# Side chains at the interface of a GABARAPL2 minibinder

The surface this binder covers is a stretch of exposed beta strand with helices on either side, where nonpolar patches lie among lysines and arginines. It belongs to gamma-aminobutyric acid receptor-associated protein-like 2 (GABARAPL2), a member of the ATG8 family of autophagy proteins.

Target sequence: MKFQYKEEHSLEQRQAESDKIRRKYPDRIPVVVEKVPNSQIQDIDKKKFLVPTDITVAQFMWIIRKRIKLPSERAIFLFVGKVLPQSSANMGQIYNEHKDEDGFLYIAYSGENTFGF

Starting binder, 76 residues: QNITPEEAQLFRIPYNFGEILQIYEERLREHPPGDLAGRRRVAEKFDRIEEDLFRLSNRGEINDEEFLRLFRERFQ

A model of the two together, with the target as the first chain:
């Protein structure tokens, strides 16, 4: 998936921004969240998140659901690369294992679980 | 108050939001699993409070400590 944030900003600009954020908020991680392009789920207004390291993927999914006002009966799937992370995983662990070279963690969301196929 | 233009584009989740979620889960547990109406009331109260507090925090009007303090006060 091509993230719009990467297309709109150079690697140098993205690195400089993530470095600044990490210095000011050392206990939190910078995350870019974008919708999988063809998914029928609602768009998100703000794509950049400052996330505590000690919350789980499940807790972060809950936050995303609230940001897009997703009804409780609708599914949402978060992808790191093409993989669905375990919902019990710690966001700090996900960041350390999957952060981009620019220092951001990139997460795609979809109403469908077919992205990894 | 002192939010840079770059910070205004961030959705900031409070450092102590894990504690807020623990308080929420504990309140839900006061209602047995079959009490859907009671659990819904707790969830709806939580949703209204967190939505308001995130709005204030995003505008730079409260810090993380104020977020937790106001949450405890309003979620009683």
């Amino acid at each position: 998936m091509k993230f719009q944030y990467k297309e709109e900003h150079s690697l140098e600009q993205r690195q400089a921004e993530s470095d600044k954020i990490r210095r000011k908020y050392p206990d939190r991680i910078p995350v870019v969240v974008e919708k999988v392009p063809n998914s029928q789920i609602q768009d998100i207004d703000k794509k950049k998140f400052l996330v505590p390291t000690d919350i789980t993927v499940a807790q972060f999914m809950w936050i995303i659901r609230k940001r897009i006002k997703l009804p409780s009966e609708r599914a949402i799937f978060l992808f790191v690369g093409k993989v669905l992370p375990q919902s019990s995983a710690n966001m700090g662990q996900i960041y350390n294992e999957h952060k981009d070279e620019d220092g951001f963690l990139y997460i795609a969301y979809s109403g469908e679980n077919t992205f990894g196929f | 108050q002192n939010i840079t233009p770059e910070e205004a584009q961030l959705f900031r989740i409070p450092y102590n939001f894990g504690e807020i979620l623990q308080i929420y889960e504990e309140r839900l547990r006061e209602h047995p699993p079959g009490d859907l109406a009671g659990r819904r009331r707790v969830a709806e109260k939580f949703d209204r409070i967190e939505e308001d507090l995130f709005r204030l925090s995003n505008r730079g009007e409260i810090n993380d400590e104020e977020f937790l303090r106001l949450f405890r006060e309003r979620f009683q």

All structures and binding effects here are computed estimates, and none has been tested by experiment.

The binder lays a loop, including residues 10 to 13, along the target strand that carries K48 and L50. Its first helix sits by target K24 and Y25, and its second and third helices face target W62. Each variant makes one substitution in the template, the best binder so far, which at first is the starting design.

## A8E

Would the A8E variant outcompete the template for the target?

Plausibly not; they look evenly matched, and the template stays. This first-helix residue hydrogen-bonds to target K46 through its backbone, which glutamate can do just as alanine does.

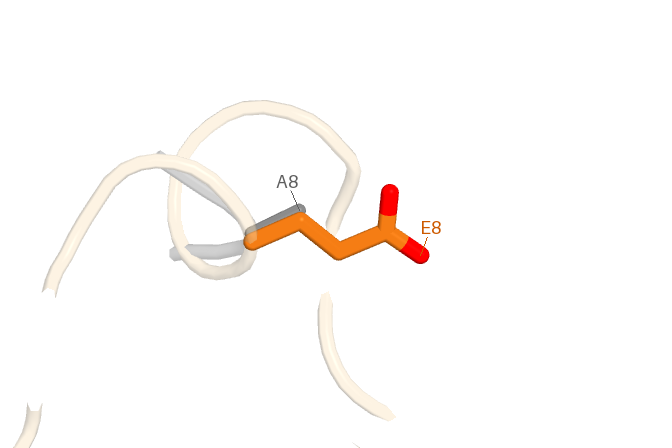
A8E is shown with the old side chain gray and the new one orange; target residues, blue in close-ups, are too distant to appear here. Throughout, dashed lines are the polar contacts of just the one model drawn; the text goes by what most predictions agree on, which may be fewer bonds.

## F11R

Is the F11R variant predicted to improve on the template?

No, it is a large step backward, and phenylalanine stays. In the binder loop, F11 rests against target K46, F49 and R67. Arginine keeps the backbone hydrogen bonds to target K48 and L50, but brings a positive charge close to K46 and R67. Repulsion, along with loss of the aromatic ring, probably accounts for the drop.

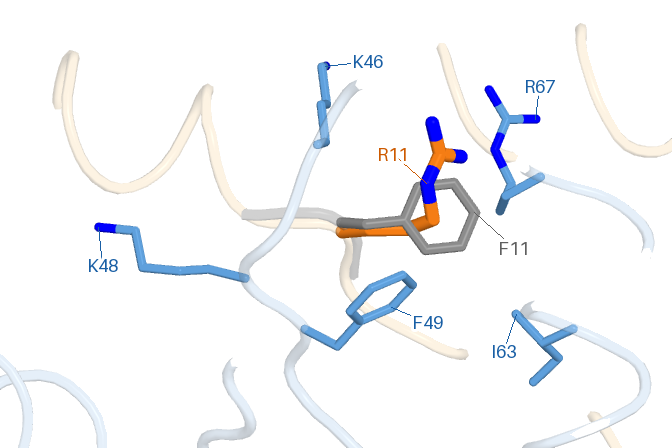
F11R is shown with target K46, K48, F49, I63 and R67.

## L10F

Does L10F compromise recognition of the target?

No, predicted recognition improves, and L10F enters the template. Leucine at this loop position touches target I21 and K48. Phenylalanine keeps both and also reaches target E17, F49, L50 and F104, suggesting that the broad ring fills a largely nonpolar pocket more completely. Binder E7 also settles against target Y25.

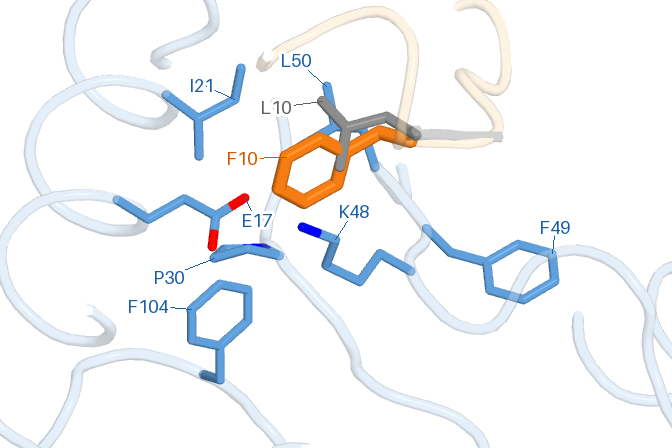
L10F appears among target E17, I21, K48, F49, L50 and F104.

## E6S

Is E6S expected to improve, impair or maintain binding?

It likely maintains it, so the template is unchanged. Glutamate in the first helix only grazes target E17 and K20. Serine forms a hydrogen bond to E17, but such a bond may gain little over bonding to water.

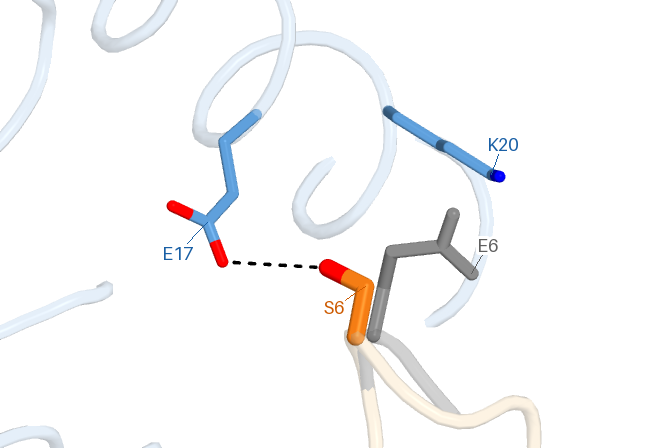
E6S is shown beside target E17 and K20.

## F10M

What verdict does F10M earn for binding the target?

Unfavorable; predicted binding goes down, and F10 stays. Methionine holds on to target I21, K48 and L50 and picks up P30, but loses E17, F49 and F104. Elsewhere, binder E6 gains a salt bridge to target K20, and binder R12 loses contact with target Y25. Like leucine, methionine seems to fill this pocket less well than a ring.

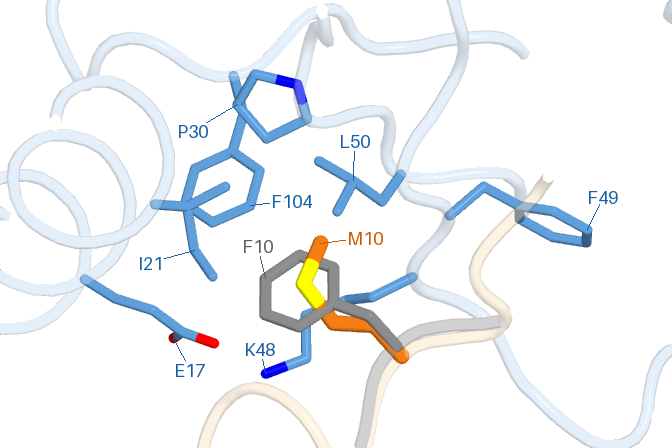
F10M appears among target E17, I21, P30, K48, F49, L50 and F104.

## L21M

Is the L21M variant's predicted binding stronger or weaker?

Stronger, and L21M joins L10F in the template. Both side chains lie against target Q59 and W62 from the second helix, so the contacts do not clearly explain the gain. Flexible methionine may simply fit more comfortably. A salt bridge appears between binder E6 and target K20, though it also appears in the unfavorable F10M variant.

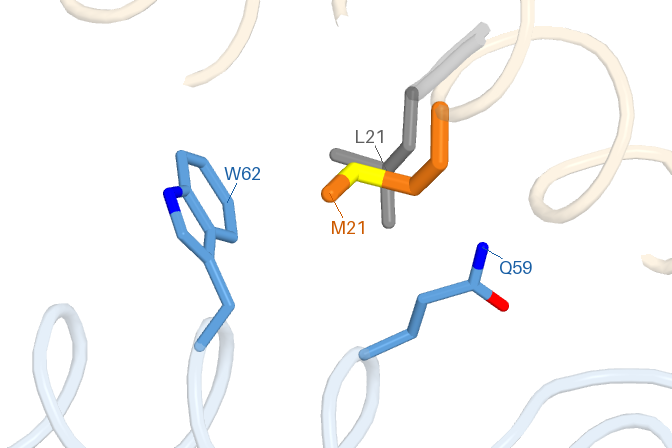
L21M is shown with target Q59 and W62.

## F10Y

Would the F10Y variant beat the template in a contest for the target?

Plausibly not; the models put them about level, and phenylalanine is retained. Tyrosine preserves the contacts with target I21, K48, F49, L50 and F104, and hydrogen-bonds to target E17. The aromatic ring appears to be what matters, with no evident benefit from the hydroxyl.

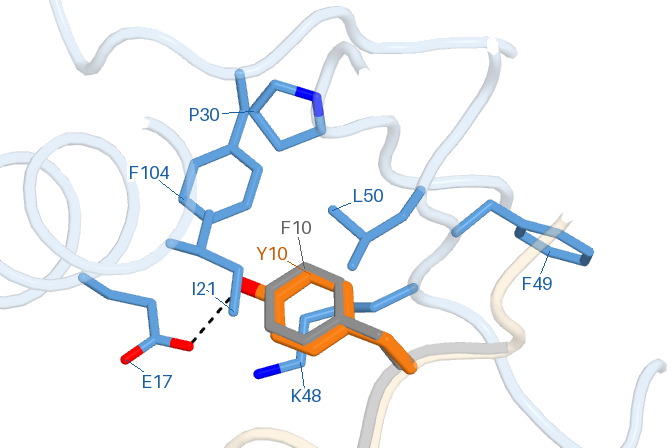
F10Y appears among target E17, I21, K48, F49, L50 and F104.

## E50D

Do the predictions make the E50D variant an improvement on the template?

No, it is roughly equal and is not carried forward. Glutamate in the third helix leans on target W62, which the shorter aspartate hardly reaches. The contact between an acidic side chain and this ring seems to be worth little.

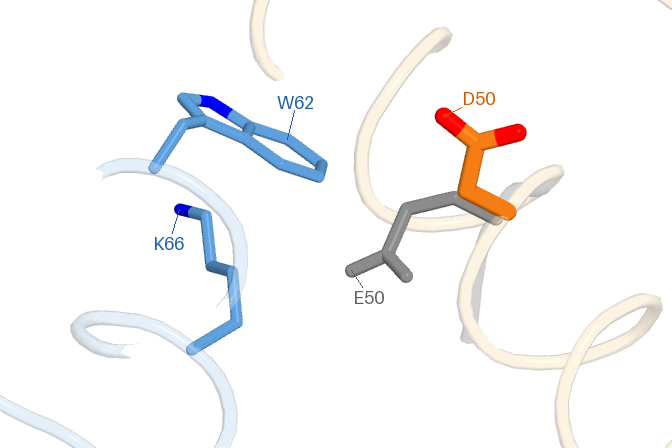
E50D is shown with target W62 and K66.

## N2T

Does N2T harm recognition of the target?

No, modeled recognition is essentially unaffected, and the template stands. Near the binder's amino terminus, N2 makes a backbone hydrogen bond to target K24, whereas threonine only brushes that residue. This peripheral bond appears dispensable.

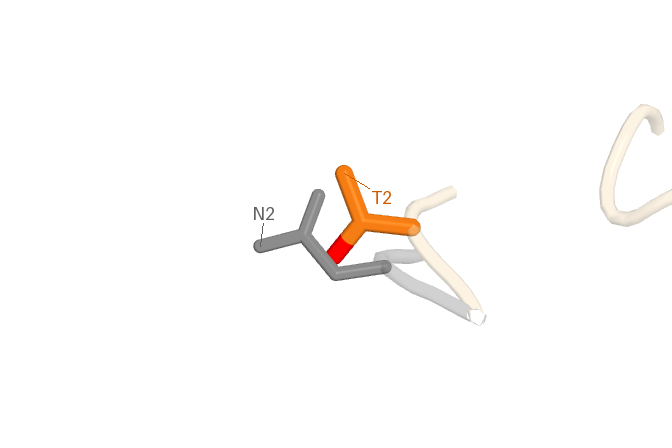
N2T is shown with no target residue near enough to be drawn.

## Y15Q

Should Y15Q be expected to improve, impair or maintain binding?

It likely maintains it, and tyrosine stays. Either side chain at this loop position contacts target D27, so an aromatic ring seems unnecessary against this polar neighbor.

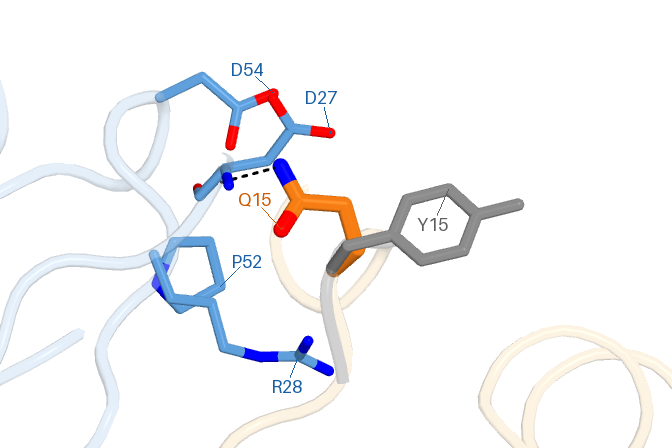
Y15Q appears with target D27, R28, P52 and D54.

## E50M

What is the verdict on E50M for binding the target?

Favorable; computed binding goes up, and E50M is added to the template. Methionine touches target W62, as glutamate does, but an uncharged, sulfur-containing chain probably suits the indole ring better than either acid. Binder F17 also gains contacts with target I55 and Q59, which may contribute, while binder R12 loses contact with target Y25.

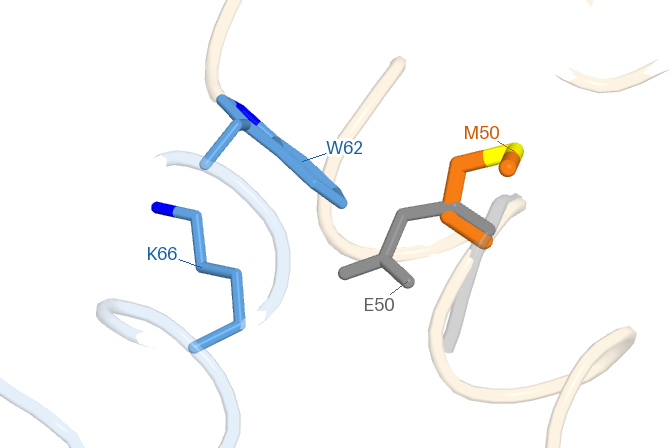
E50M is shown beside target W62 and K66.

## I13W

Which word fits the I13W variant's predicted binding, stronger or weaker?

Weaker, by a wide margin, so isoleucine stays. From the binder loop, I13 nestles among target V51, P52, F60 and I63, while its backbone hydrogen-bonds to target R28 and L50. Tryptophan keeps the nonpolar contacts and adds target I55, but the backbone bond to L50 is lost, as is the contact of binder M21 with target W62. The bulky ring probably pushes the loop out of alignment with the strand.

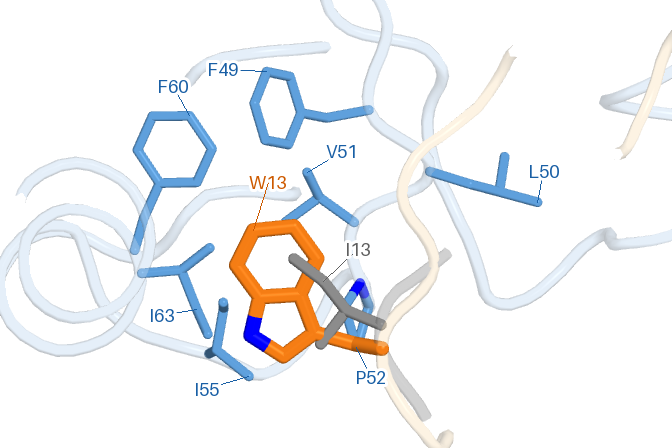
I13W appears among target L50, V51, P52, I55, F60 and I63.

## I13K

Would the I13K variant outcompete the template?

No, plausibly it would lose heavily, and the template is kept. The variant cannot be placed reliably on the target, so its contacts are unknown. A likely cause is the cost of burying a charge in the nonpolar pocket that isoleucine occupies.

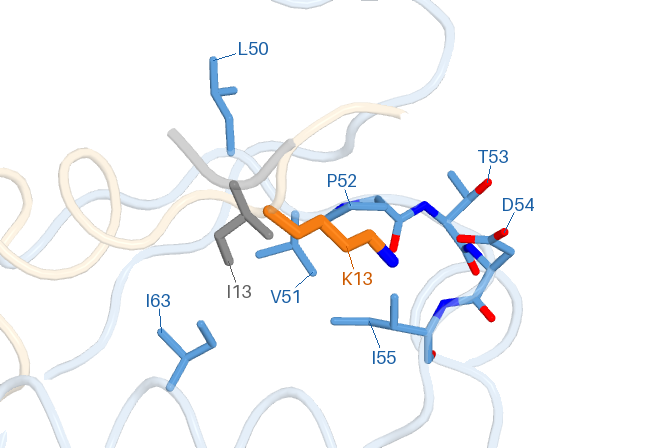
I13K is laid onto the template's pose, with target L50, V51, P52, I55 and I63.

## E7D

Is the E7D variant predicted to be an advance on the template?

No, the two are roughly equal, and glutamate stays. Though shorter, aspartate at this first-helix position still lies against target K24 and Y25, keeping the salt bridge to the former and the hydrogen bond to the latter.

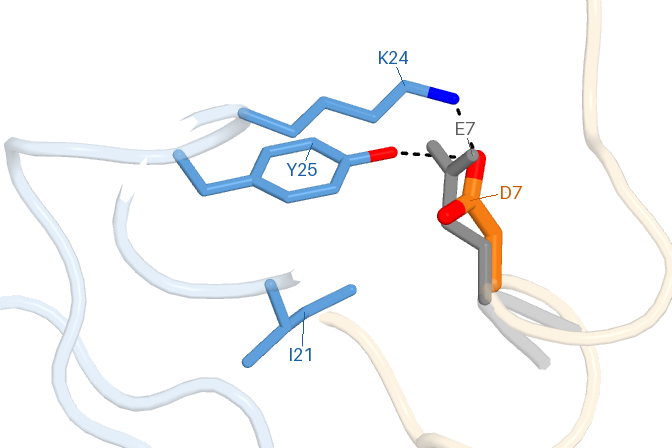
E7D is shown with target I21, K24 and Y25.

## E7V

Is recognition of the target compromised by E7V?

No, it is predicted to be about the same, and the template is unchanged. Valine remains in contact with target K24 and Y25 but gives up the salt bridge and the hydrogen bond. Those polar links may add little, or nonpolar contact may make up for them.

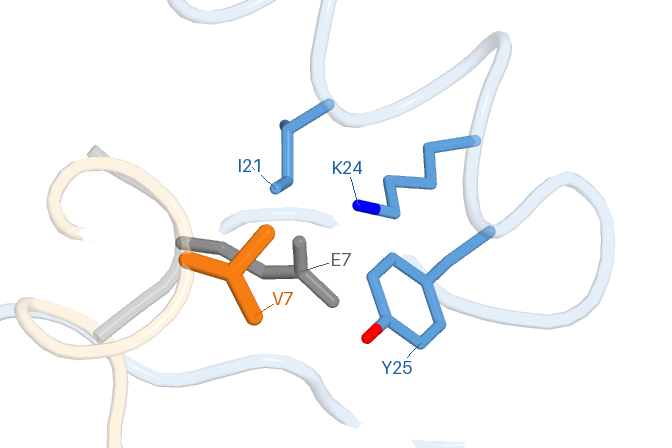
E7V appears beside target I21, K24 and Y25.

## R12Q

Is R12Q estimated to improve, impair or maintain binding?

It likely maintains it, and arginine is retained. Both side chains at this loop position run alongside target L50, a contact that does not appear to need a positive charge.

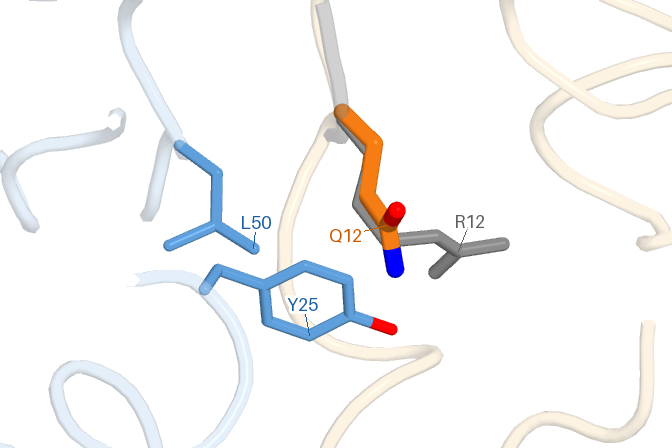
R12Q is shown with target Y25 and L50.

## I13D

How should I13D be judged for binding the target?

Very unfavorably; predicted binding falls sharply, and isoleucine stays. No dependable bound arrangement emerges, so there are no new contacts to compare. Short, charged aspartate is presumably a poor match for the pocket lined by target V51, P52, F60 and I63, which seems to reject either sign of charge.

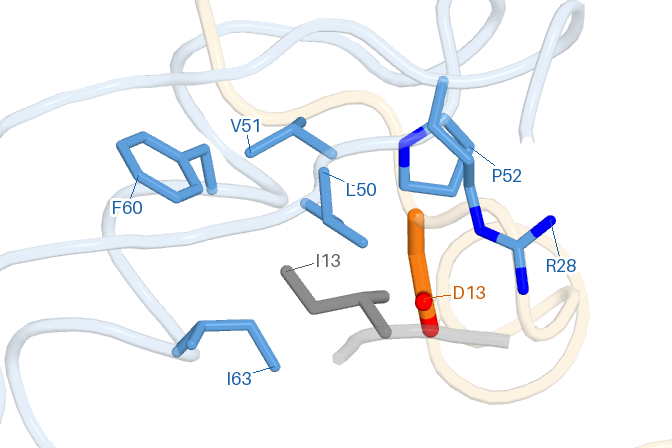
I13D is laid onto the template's pose, with target R28, L50, V51, P52, F60 and I63.

## What this target wants from a binder

The best design of the series carries L10F, L21M and E50M. It is predicted to bind far better than the starting design, and its interface is modeled with confidence.

Final sequence: QNITPEEAQFFRIPYNFGEIMQIYEERLREHPPGDLAGRRRVAEKFDRIMEDLFRLSNRGEINDEEFLRLFRERFQ

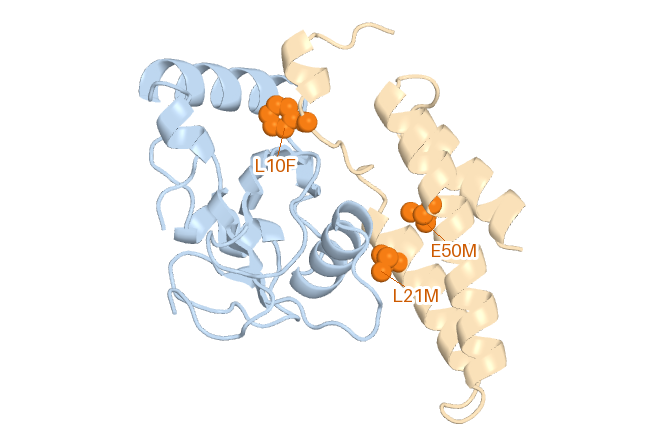
The final complex is shown with the target pale blue, the binder pale orange and the side chains changed by L10F, L21M and E50M as orange spheres.

The predictions favor a binder loop that pairs its backbone with target K48 and L50 and anchors itself through nonpolar side chains. Binder position 10 does best with an aromatic ring, phenylalanine or tyrosine, reaching toward target I21 and F104. Position 11 strongly prefers phenylalanine to arginine beside target K46 and R67. At position 13, compact, nonpolar isoleucine far outranks every replacement tried.

Around target W62, the models favor methionine at binder positions 21 and 50, alongside binder F17 and F46. Binder D47 and D64 form salt bridges with target K66 and R28, respectively, though no variant tests their worth. Binder positions 2, 6, 7, 8, 12 and 15 tolerate the substitutions tried, even when a hydrogen bond is gained or lost.

The changes to avoid, according to the predictions, are losing the ring at binder position 10, placing a positive charge at 11, and putting either a charge or tryptophan's bulk at 13.